The target is a YbjN domain-containing protein from Alphaproteobacteria.

Target sequence: MGMLLSEHEQSGVDPIDVIEQIVAANEWPFDRAGDGELSVAVNGSWCDYHFGFSWREPERALQLTLAFDMRVPPARRAEIYHLMGLINEQLWLGHFDLWSDDGTLLYRHASLMGDDVSVSVCEELIDIAISTCERFYPAFQFVLWGGKSAQEALAASMIETMGEA

Starting binder: RRRFLRRLIRRLMRFMFRLAREAERAGDDDDIEVLARFFREFLDIIEAFRRGEDDDEVLDELIELLRDMLSSREFRRIYRKIMRRQ

Backbone model:
């Protein structure tokens, strides 16, 4: 079957198809769990990260989550909320959230997409999510396991941001 | 010396964070409490490093922490239990 219509990026392109191409090019394991959803595993410095991408067609909104397999017990949630407030203040894109039902800690972002889907925008969203989780993962562990206040945990995590050759 | 110490701290952070994840998956609260005590000692050492305390003193504290962990029967039992997966 020859090309009946151009397959160039045009109005209505599904962002999940673009993200899948990016993910495949990076050789990250992924699972497409139906139309408009994609799960991706990324091997990070601290742990394996798990993306969830969801495309909401009526709103033309791409939702992404990046989870780092961390659950916050009720006793630590107040301090984790405090830490998230301090961290989220520093973020220019996205934010950390805590699901109150089970204590799941994750990064979240949503973007309204126009008719054209930019590969470079999708790549940047992915890169920002990963780098943000990489930067702040130690602080969450210091609160959760180290018994530190949010401010102490954030300060202690700055070792990873000090100049290393 | 300081570069070496920073690298050592990073490697120990990766180890301790993995230990924390596996202990949470196993769900034994008594084991988690034992590991959390070592975690708090480690974090105190990181704070000392950040404050610019003498590098030799920080290194000695790290070595002592590792020795205490390896000599602890409780730690070795928990480690074997949670880190020998599959």
């Amino acid at each position: 079957m020859g090309m009946l219509l151009s397959e160039h990026e045009q109005s209505g392109v599904d962002p999940i198809d673009v993200i899948e191409q990016i993910v495949a090019a990076n050789e990250w394991p992924f699972d497409r769990a139906g139309d408009g959803e994609l799960s991706v595993a990324v091997n990070g410095s601290w742990c394996d990260y798990h993306f969830g991408f969801s495309w909401r067609e009526p709103e033309r909104a791409l939702q992404l989550t990046l989870a780092f397999d961390m659950r916050v017990p009720p006793a630590r949630r107040a301090e984790i909320y405090h830490l998230m407030g301090l961290i989220n203040e520093q973020l220019w894109l996205g934010h950390f959230d805590l699901w109150s039902d089970d204590g799941t800690l994750l990064y979240r972002h949503a973007s309204l997409m126009g008719d054209d889907v930019s590969v470079s925008v999708c790549e940047e969203l992915i890169d920002i999510a990963i780098s943000t989780c990489e930067r702040f993962y130690p602080a969450f562990q210091f609160v959760l396991w180290g018994g530190k206040s949010a401010q102490e945990a954030l300060a202690a995590s700055m070792i990873e941001t000090m100049g290393e050759a | 010396r300081r570069r070496f110490l920073r690298r050592l701290i990073r490697r120990l952070m990766r180890f301790m964070f993995r230990l924390a994840r596996e202990a949470e998956r196993a769900g034994d609260d008594d084991d988690i409490e034992v590991l959390a005590r070592f975690f708090r000692e480690f974090l105190d050492i990181i704070e000392a490093f950040r404050r610019g305390e003498d590098d030799d003193e920080v290194l000695d504290e790290l070595i002592e922490l590792l020795r205490d962990m390896l000599s602890s029967r409780e730690f070795r039992r928990i480690y074997r239990k949670i880190m020998r997966r599959q």

Every structure and binding outcome here was computed, and none was measured.

The first mutant combined A36F and F39T in the binder's second helix, where both original residues lay against target W145. What followed was a large loss of predicted binding, so the starting design remained the parent. No reliable pose emerged, leaving no contacts to inspect. Crowding at position 36 and loss of aromatic packing at 39 were both plausible causes.

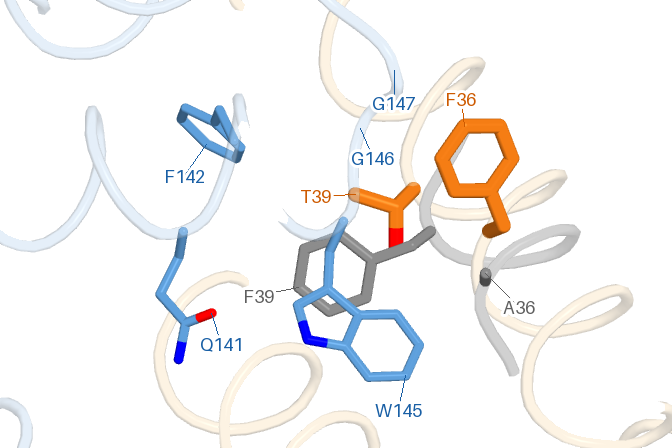
A36F and F39T near target Q141, F142, W145 and G146, with old side chains gray, new ones orange and target residues blue. Here and below, any dashes link polar atoms that lie close in one sampled model; some don't hold up in repeat predictions, and the text doesn't count them.

Binder A20 and I32, on neighboring helices, also touched target W145. With A20L and I32L, modelled affinity rose, and this mutant became the parent. Both leucines met the tryptophan, and binder F39 gained contact with target Q141 and G146, although binder A23, E24 and L35 lost interactions with W145. The pair probably made a better hydrophobic fit around the ring.

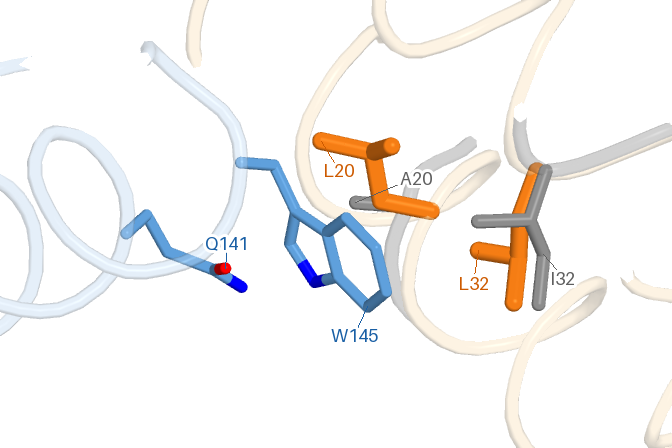
A20L and I32L beside target Q141 and W145.

L20N and A36S replaced one of those leucines and an alanine that now only grazed target W145. This mutant seemed, in the prediction, to bind about as strongly as the parent, which was kept. N20 still lay against W145 and hydrogen-bonded to target Q141, perhaps making up for its lower hydrophobicity. S36 stayed at the fringe.

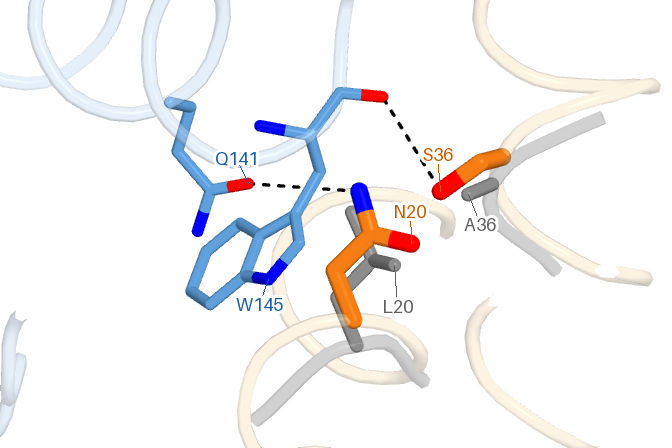
L20N and A36S with target Q141 and W145.

F17M came with E47K. Binder F17 sat among target W46, Y137, P138, Q141 and F142, while binder E47 formed a salt bridge with target K148. Set against the parent, the mutant was a weaker predicted binder and was dropped. The pose changed, and neither new residue held a steady contact. Losing the ring from an aromatic patch, or placing lysine near lysine, could have been responsible.

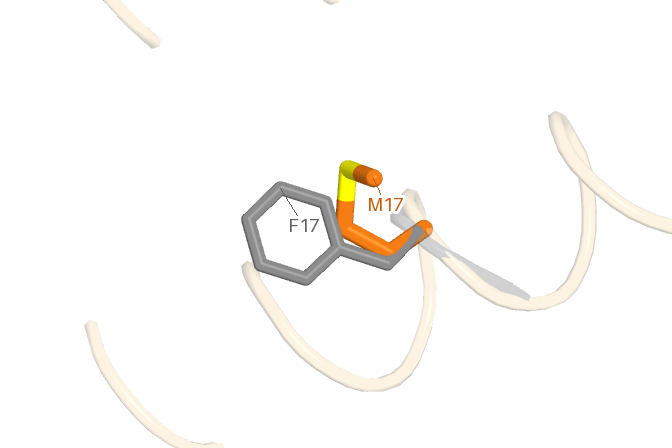
F17M, with the parent overlaid on the mutant's pose and no target residue near enough to draw.

L32V and R50K altered the binder leucine on target W145 and an arginine that lay along target A155 and A156, hydrogen-bonding to the A155 backbone. The mutant behaved as a poorer binder in the model and was set aside. V32 still reached W145, and K50 kept the hydrogen bond but no longer packed against A155. Either smaller side chain may have covered the surface less well.

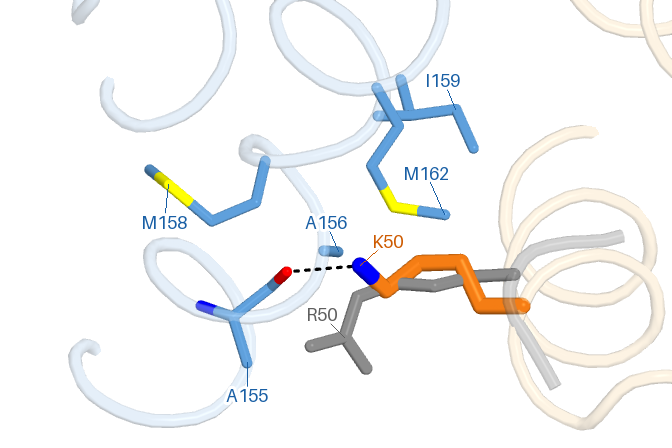
R50K near target A155, A156 and I159.

R21L was paired with E47Y. Binder R21 touched target C47 and D69 and hydrogen-bonded to Y137 and the W46 backbone, while binder E47 paired with target K148. The computed effect was impaired binding, so the parent stood. L21 touched only D69, and Y47 rested on target E152 and A156. Nonpolar contact apparently did not repay the lost polar interactions.

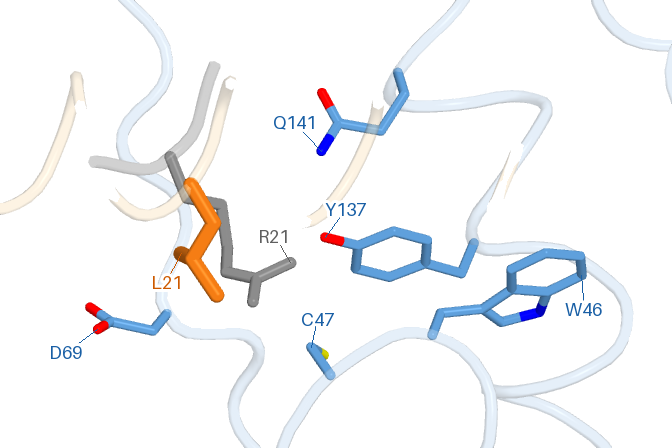
R21L among target W46, C47, D69, Y137 and Q141.

R6G and F17Q removed a binder salt bridge to target E160 and the ring in the target's aromatic patch. Predicted affinity fell sharply, and the mutant was discarded. The pose shifted, with neither replacement in stable contact. Both mutants lacking F17 had now moved, suggesting that it anchored the binder, though glycine could also have loosened the first helix.

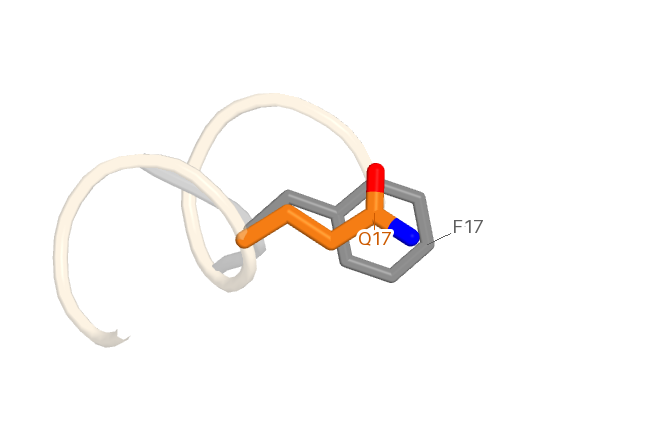
F17Q, with the parent superimposed on the mutant's pose and no target residue within drawing range.

E24N and I78V changed a binder glutamate that only brushed target R71 and W145, and an isoleucine with no lasting target contact. This mutant appeared to bind more strongly in the model and became the parent. N24 hydrogen-bonded to the R71 backbone and settled against W145, while binder R6 and M13 picked up target I159. V78 stayed off the interface, making N24 the likelier contributor, although it was not tested alone.

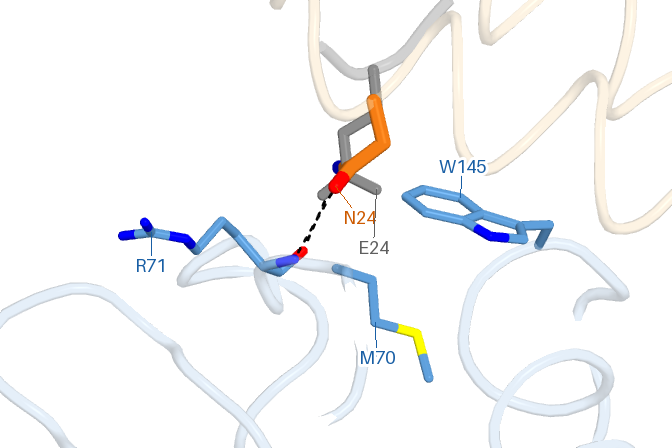
E24N beside target M70, R71 and W145.

R21N was combined with A36S. Binder R21 contacted target C47, D69 and the W46 backbone, and binder A36 scarcely reached target W145. Compared with the parent, this was a stronger predicted binder, and both mutations were carried forward. N21 hydrogen-bonded to target Y137 and Q141, while S36 remained marginal. The short amide, able to both donate and accept hydrogen bonds, probably suited those partners.

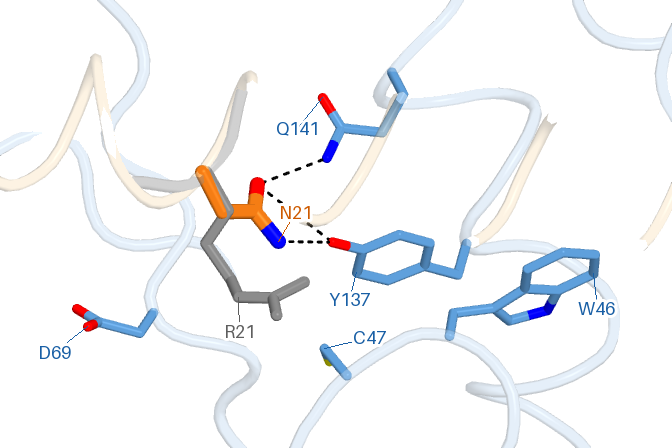
R21N with target W46, C47, D69, Y137 and Q141.

R14T and R51I replaced two binder arginines. R14 lay on target S45 and W46 and hydrogen-bonded to the G44 and S45 backbone, whereas R51 had no consistent partner. The mutant behaved like the parent in the prediction and was not adopted. T14 kept only the W46 contact, I51 found none, and binder E47 lost its salt bridge. The contacts did not explain why these losses were tolerated.

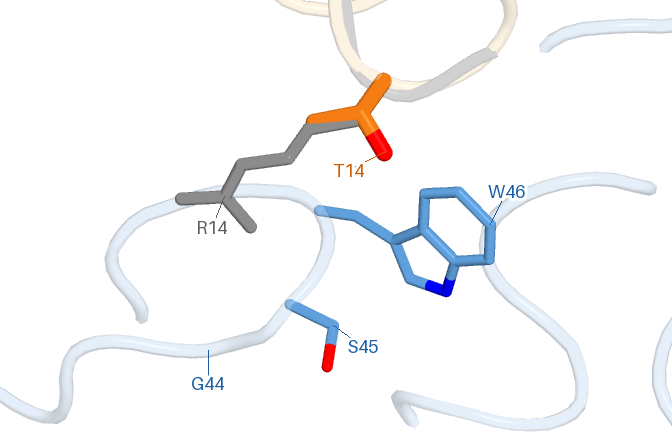
R14T next to target G44, S45 and W46.

R14K changed the same arginine on the target's G44 to W46 loop, while R25P removed a binder salt bridge to target D69. The result was a severe drop in computed binding, and the parent was retained. K14 preserved most of the arginine's interactions, but P25 made no steady contact. Since threonine had been tolerated at 14, suspicion fell on proline, which lacked the charge and tends to disrupt helices.

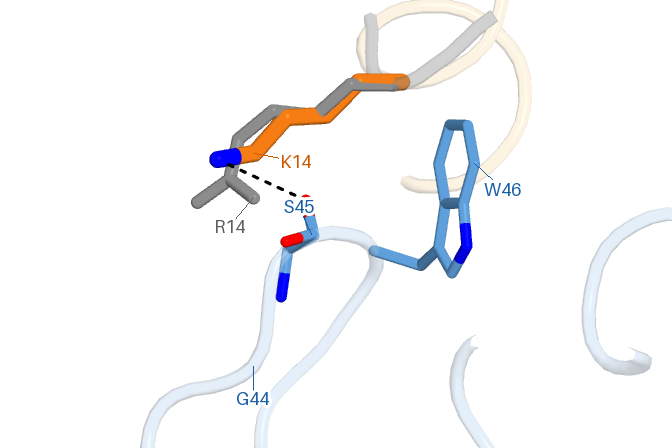
R14K next to target G44, S45 and W46.

N21E and N24D replaced the binder asparagines bonded, respectively, to target Y137 and Q141 and to the target R71 backbone. With these acids, predicted affinity fell, so neither was kept. D24 stayed on W145 and formed a salt bridge with R71, but E21 lost its hydrogen bonds and sat near target D69. That loss and the charge repulsion likely outweighed the new bridge.

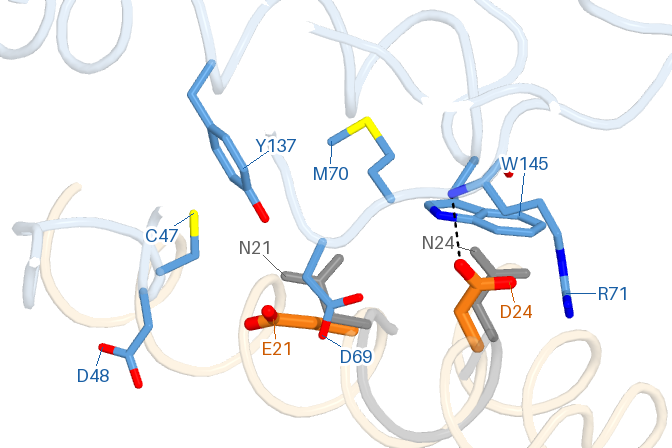
N21E and N24D near target D69, R71, Y137 and W145.

M13I came with L43E. Binder M13 touched target W46, P138 and F142, and binder L43 touched target F142, G146 and K148. The model suggested far weaker binding than the parent's, and the mutant was rejected. I13 reached only W46. E43 kept the same neighbors but put a charge against F142, and binder F39, E47 and R50 also lost contacts. Either mutation could have spoiled the hydrophobic packing.

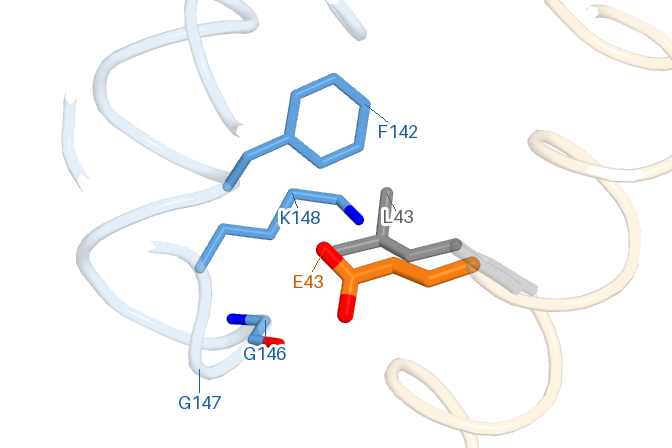
L43E among target F142, G146, G147 and K148.

N24K and E47N changed the binder residues holding target R71's backbone and target K148. Against the parent, this was a much weaker predicted binder and went no further. K24 still touched W145 but lost the hydrogen bond, and N47 only skimmed K148 and A156. Besides removing those polar links, the mutations added positive charge near basic target residues, which probably hurt.

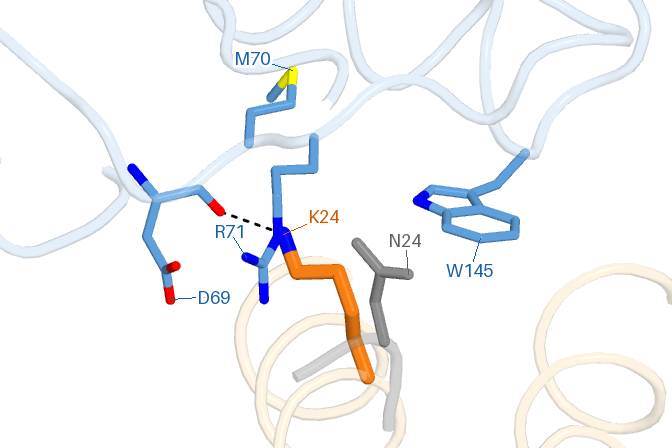
N24K near target D69, M70, R71 and W145.

R40L and L43N altered a binder arginine resting on target G146 and the leucine against target F142, G146 and K148. The mutant behaved as a badly compromised binder in the model, leaving the parent in place. L40 kept its contact. N43 still touched F142 and hydrogen-bonded to the G146 backbone, but left K148, and binder F39 lost target Q141. Together with L43E, this hinted that position 43 needed a hydrophobic residue.

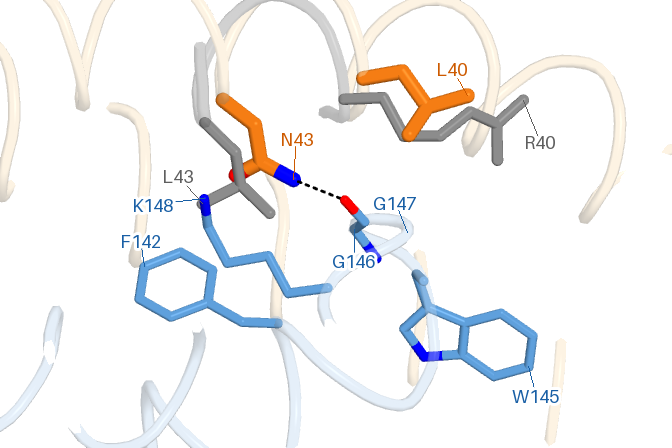
L43N and R40L near target F142, W145, G146 and K148.

The best design overall carried A20L, R21N, E24N, I32L, A36S and I78V. It was predicted to bind far better than the starting design, with a confidently modelled interface.

Final binder: RRRFLRRLIRRLMRFMFRLLNEANRAGDDDDLEVLSRFFREFLDIIEAFRRGEDDDEVLDELIELLRDMLSSREFRRVYRKIMRRQ

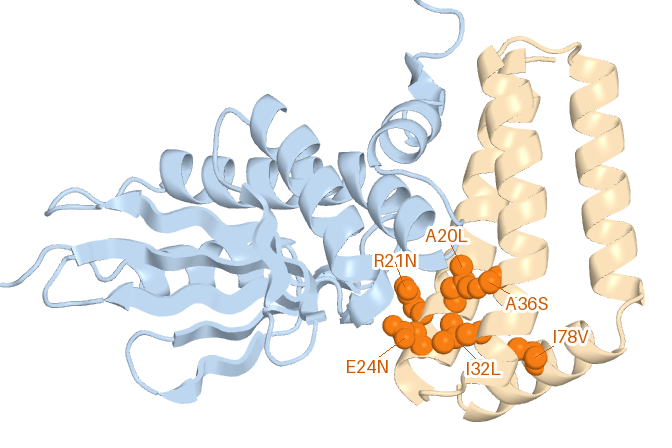
The final complex, with the target pale blue, the binder pale orange and side chains differing from the start shown as orange spheres.

Because mutations always came in pairs, preferences at single positions remained inferences. The predictions favored a hydrophobic center, with binder F17 and M13 on the target's W46, P138 and F142 patch, and binder L43 against F142. Around target W145, they favored binder F39, L32 and L20, with a small residue at 36, although asparagine was tolerated at 20.

At the rim, they favored neutral amides at binder positions 21 and 24, bonding to target Y137, Q141 and the R71 backbone. The best design also kept binder R25 opposite target D69, E47 opposite K148 and R50 along A155 and A156, while position 14 was more forgiving. The changes to avoid, on these predictions, were losing the ring at 17, polar residues at 43, proline or glycine in the first helix, and like charges facing target D69, R71 or K148.